# Changes to a minibinder against a blue copper protein

The target was a blue (type 1) copper domain-containing protein from Pseudomonadota.

Target sequence: MVTTSAYAADEHIVEITGFKFVPATITVKAGDTITWLNKDIAPHTATADDSSFDTGLLKQNESGSITVTENQTIAYFCKFHPSMKASLTVK

Starting binder: DPDIEAMVEVLVNLPPEKKFEEIALDMKNYPENGDFEVMRKTLKVLLRKLSKKEIEKFLEYVKEMLKDNPKLYNKFMKIFEEVKNQ

All structures and binding effects below were predicted by computation, and none was measured.

## Candidate 1: D3Y/A6V/D26Y

D3Y/A6V/D26Y was predicted to weaken binding greatly. Binder D3, in helix 1, had formed a salt bridge with target K79 and rested against F80. Binder A6 had grazed target L57, while D26, in helix 2, had hydrogen-bonded to target H81. The new complex could not be modelled reliably, leaving the cause unclear.

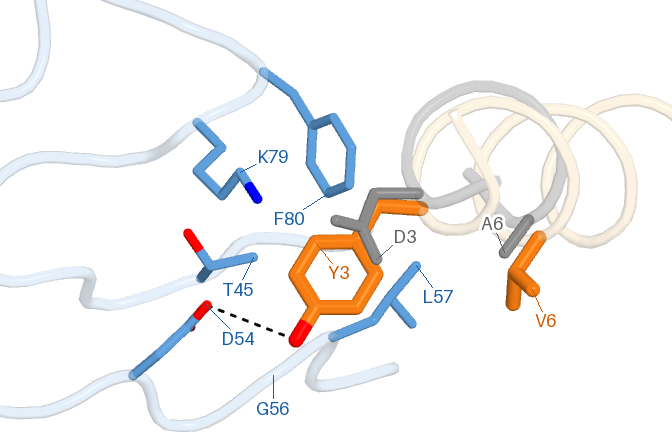
D3Y and A6V near target L57, K79 and F80, with old side chains gray, new ones orange and target residues blue. Here and below, any dashes link polar atoms that lie close in one sampled model; some don't hold up in repeat predictions, and the text doesn't count them.

## Candidate 2: D3E/I4E/L11F

Predicted binding fell sharply with D3E/I4E/L11F. Binder E3 kept the salt bridge and added a hydrogen bond to the backbone of target L57, while position 4 stayed peripheral. Binder F11, also in helix 1, met target A42 instead of P43. The ring may have fitted poorly, but no change was isolated.

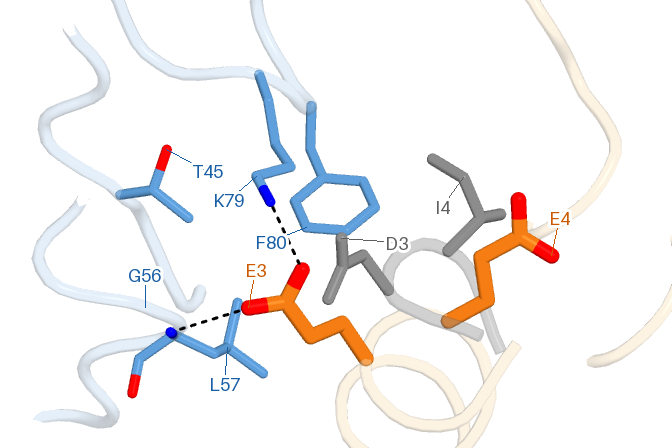
D3E and I4E near target L57, K79 and F80.

## Candidate 3: D3S/I4N/A6G

D3S/I4N/A6G was predicted to weaken binding severely. Short, uncharged binder S3 lost hold of target K79 and F80, while N4 and G6 only skimmed the surface. The missing salt bridge and glycine's tendency to loosen helices were both plausible causes.

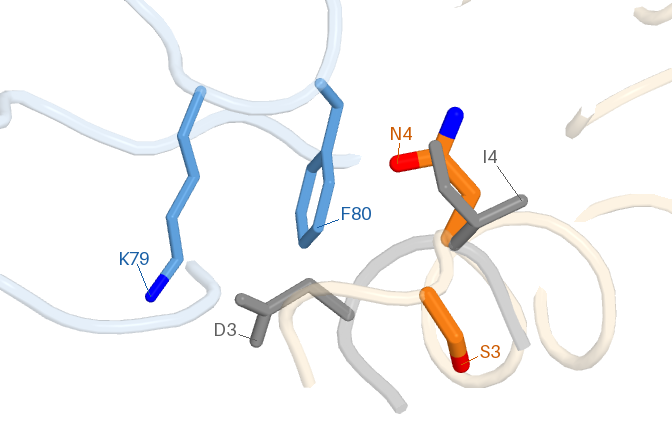
D3S and I4N near target K79 and F80, with the old binder overlaid on the new pose.

## Candidate 4: E22K

On its own, E22K was predicted to weaken binding greatly. This helix 2 residue still lay against target I41, but binder N29 lost its backbone hydrogen bond to target S83. The contacts hardly explained so large an effect, though the charge reversal may have mattered.

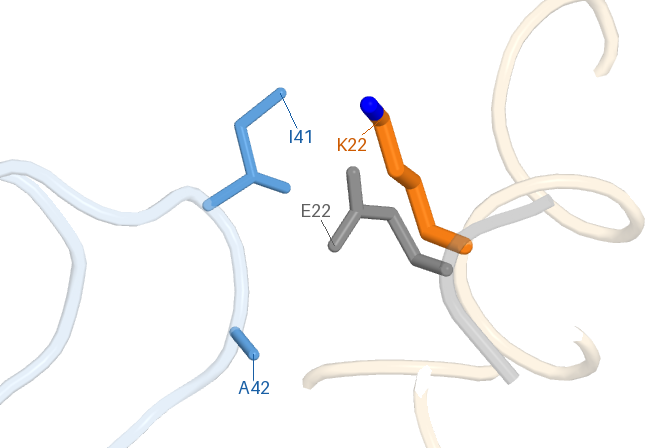
E22K beside target I41 and A42.

## Candidate 5: V38K

V38K brought a steep drop in predicted binding. Binder V38, in helix 3, had nestled against target F80 and P82, and with lysine no reliable arrangement emerged. A positive charge may have been unwelcome near target K79.

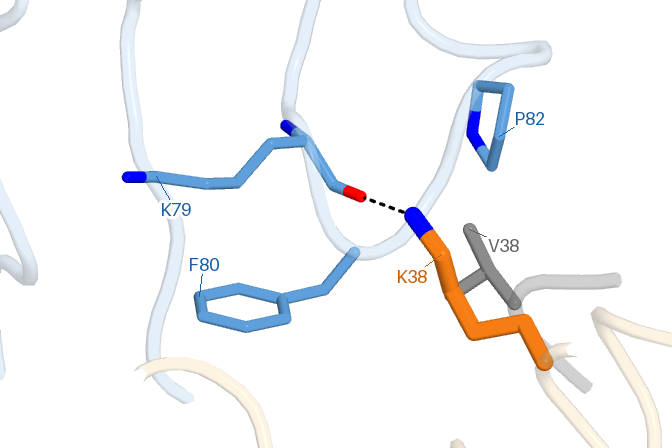
V38K near target K79, F80 and P82.

## Candidate 6: L14Y

L14Y was predicted to weaken binding. From the loop after helix 1, the tyrosine kept leucine's contact with target I41 and added a hydrogen bond to its backbone. However, binder L11 came off target P43, suggesting that the ring disturbed neighboring packing.

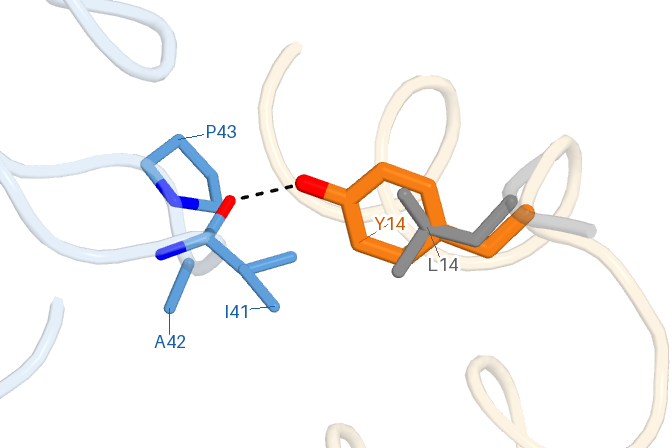
L14Y beside target I41, A42 and P43.

## Candidate 7: D3L/L25I/Y30L

Binding was predicted to weaken with D3L/L25I/Y30L. Binder L3 still touched target K79 and F80 but could not form a salt bridge. In helix 2, I25 kept the contact with target F19, whereas L30 lost tyrosine's hydrogen bond to the backbone of target F80. Either polar loss could have contributed.

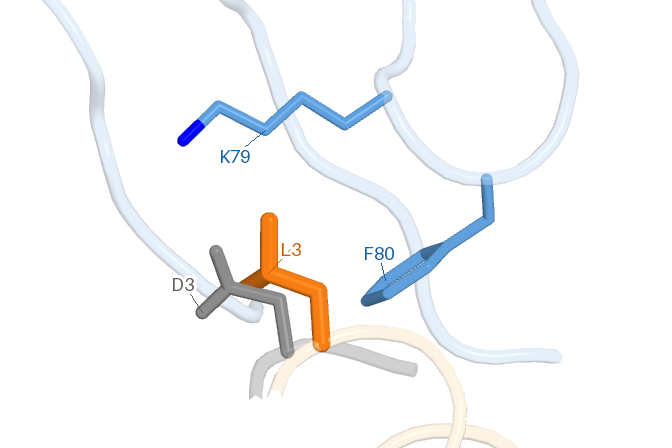
D3L beside target K79 and F80.

## Candidate 8: D26V

D26V was predicted to strengthen binding, and it became the best design so far. Valine gave up the hydrogen bond to target H81 and settled against target F19. Binder E22 gained a hydrogen bond to the backbone of target A42, and binder Y30 met H81, although some contacts with target F80 and S83 disappeared. A compact hydrophobic group probably suited this aromatic surface better than a charge that was costly to bury.

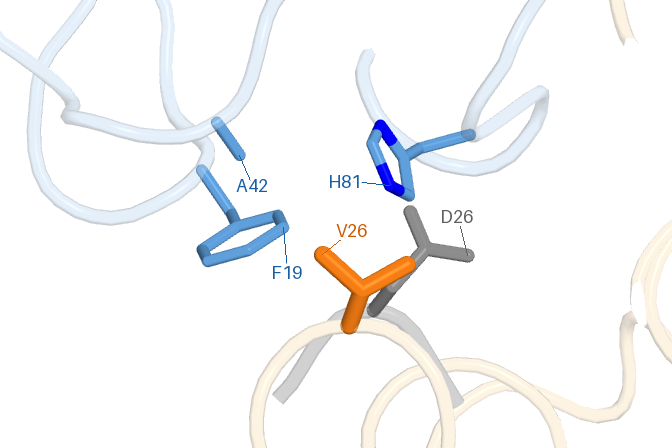
D26V among target F19, A42 and H81.

## Candidate 9: L11M/L14F/V26I

Added to the D26V design, L11M/L14F/V26I was predicted to weaken binding greatly. Binder M11 and F14 kept their target partners, P43 and I41, but I26 touched target H81 instead of F19. Binder E22 also lost target A42. The larger side chains may together have shifted helix 2.

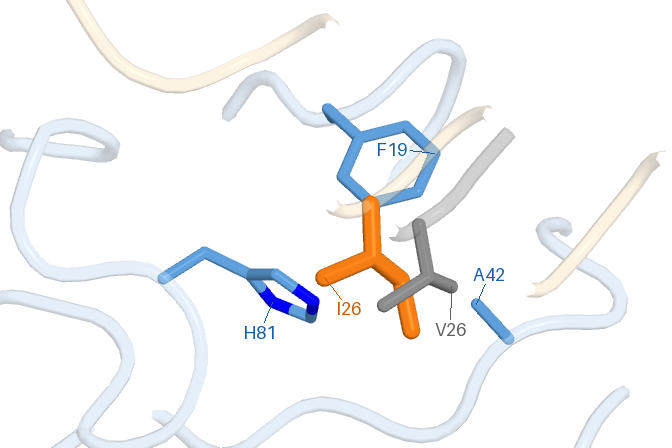
V26I among target F19, A42 and H81.

## Candidate 10: N29F

N29F alone was predicted to weaken binding. The helix 2 phenylalanine touched target F19, as asparagine had, and its backbone hydrogen-bonded to target S83. Elsewhere, binder V10 left target L57, binder E22 left target A42, and binder D3 approached the like-charged target D54. In this background, accommodating the ring apparently cost more than it returned.

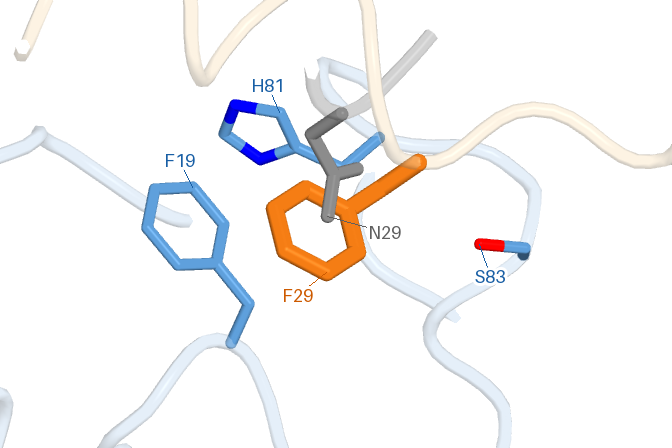
N29F near target F19, H81 and S83.

## Candidate 11: V38E

V38E left predicted binding essentially unchanged and was not kept. Glutamate lay against target P82 as valine had. Its tolerance suggested that lysine's earlier trouble came from positive charge rather than polarity, though the backgrounds differed.

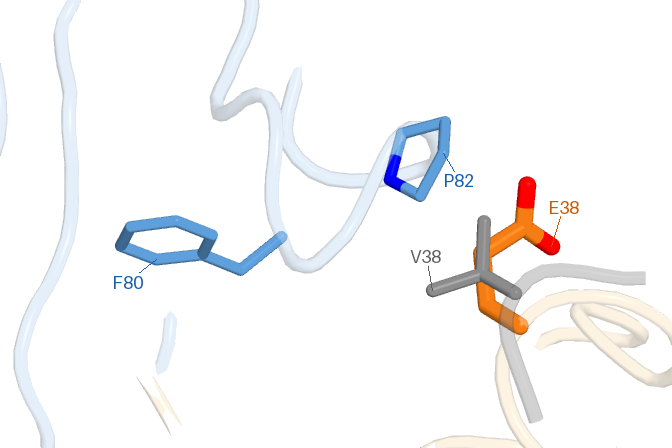
V38E beside target F80 and P82.

## Candidate 12: L25Q/V26G/V38L

L25Q/V26G/V38L was predicted to weaken binding. Binder Q25 stayed on target F19, and L38 reached target F80 as well as P82. Binder G26, lacking a side chain, only brushed F19, and binder E22 lost target A42. Removing valine's packing was a plausible cause, though not an isolated one.

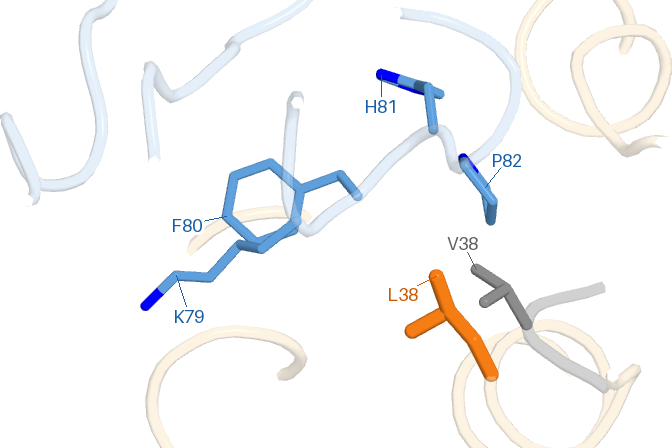
V38L near target F80, H81 and P82.

## Candidate 13: I23L/N29F/V38T

I23L/N29F/V38T was predicted to strengthen binding, and it joined D26V in the best design so far. Binder position 23, in helix 2, had no stable target contact before or after, and T38 stayed on target P82. This time binder F29 spread across target F19, H81, S83 and M84, while binder E22 kept target A42. Since N29F alone had lowered predicted binding, one or both companion changes presumably helped the ring fit.

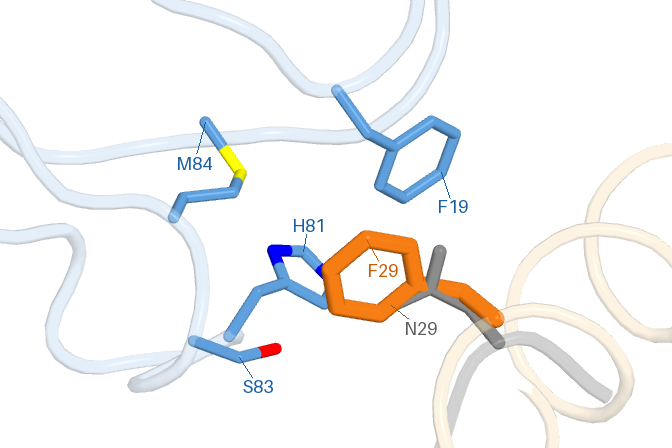
N29F among target F19, H81, S83 and M84.

## Candidate 14: A6E/E22L/F29L

On that new background, A6E/E22L/F29L was predicted to weaken binding drastically. It put a charge near target L57, removed the glutamate that bonded to target A42 and replaced the ring on target F19. With no dependable model of the complex, these effects could not be separated.

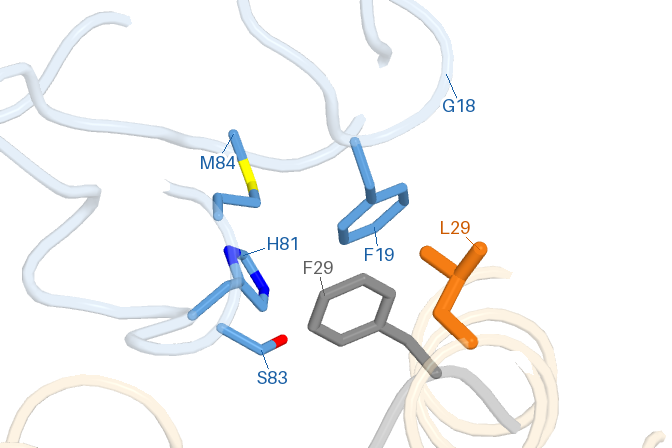
F29L near target F19, H81, S83 and M84.

## Candidate 15: A6F

Predicted binding was far weaker with A6F. Like alanine, the phenylalanine made only glancing contact with target L57, so the contacts did not explain the loss.

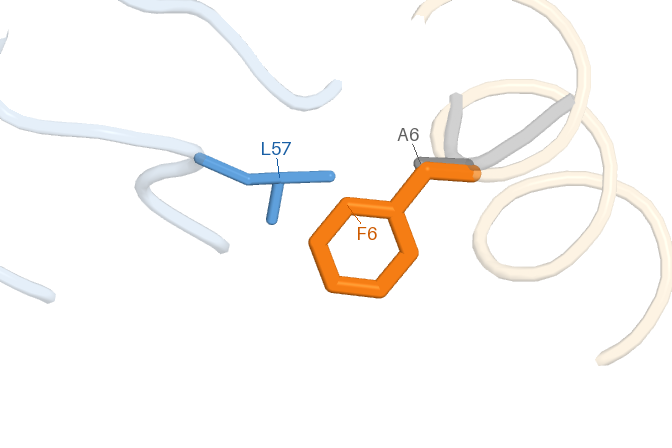
A6F beside target L57.

## Candidate 16: D3S/L11E/E22A

D3S/L11E/E22A was predicted to weaken binding greatly. Binder S3 touched target F80 but lost the K79 salt bridge, and binder E11 placed a charge against nonpolar target P43. Both E11 and binder A22 lost contact with target A42. Any of these could have contributed.

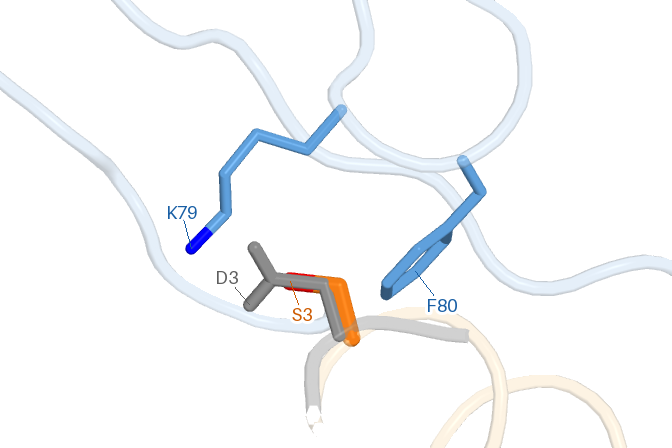
D3S near target K79 and F80.

## Candidate 17: N69A

N69A made no appreciable difference to predicted binding and was not carried forward. Neither side chain at this binder loop position made lasting contact with the target.

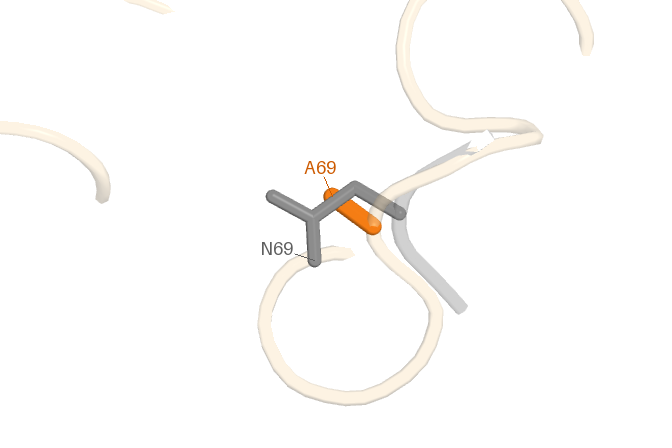
N69A, with no target residue close enough to draw.

## Candidate 18: Y30L

By itself, Y30L was predicted to weaken binding severely. Leucine lost tyrosine's hydrogen bond to the backbone of target F80 and its packing against H81. Binder E22 also left target A42, and binder F29 left target M84. As in candidate 7, a new salt bridge between binder E32 and target K85 did not compensate, suggesting that tyrosine anchored helix 2.

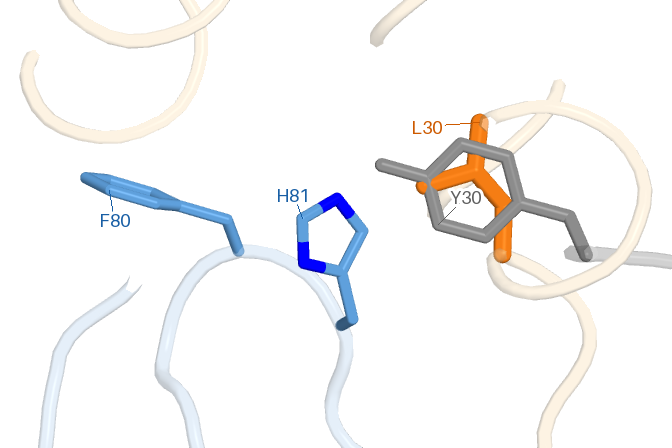
Y30L beside target F80 and H81.

## What this target wants

The best design overall was candidate 13, carrying I23L/D26V/N29F/V38T. It was predicted to bind much more strongly than the starting binder, with a confidently modelled interface.

Final binder: DPDIEAMVEVLVNLPPEKKFEELALVMKFYPENGDFETMRKTLKVLLRKLSKKEIEKFLEYVKEMLKDNPKLYNKFMKIFEEVKNQ

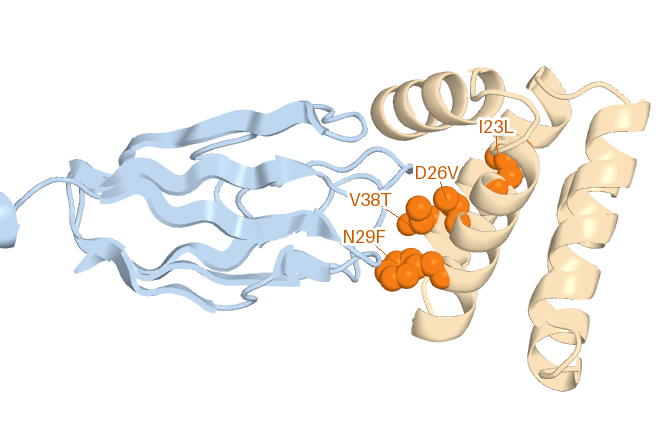
The final complex, with the target pale blue, the binder pale orange and changed side chains as orange spheres.

The predictions favored hydrophobic packing on the target's loops, held by polar anchors. Binder M7, V10, L11 and L14 covered the patch around target I41, P43 and L57. Compact binder V26 met target F19, and F29 covered F19, H81, S83 and M84, although that ring was favored only alongside I23L/V38T.

For anchors, the models favored tyrosine at binder position 30, bonding to the backbone of target F80, and glutamate at 22, beside target I41 and A42. Aspartate at binder position 3 paired with target K79, but was never changed alone. Binder position 38, on target P82, accommodated valine, glutamate or, in combination, threonine.

The predictions argued against lysine at binder positions 22 and 38, aromatic rings at 6 and 14, and leucine at 30. Added hydrogen bonds or salt bridges did not make up for disturbed packing nearby.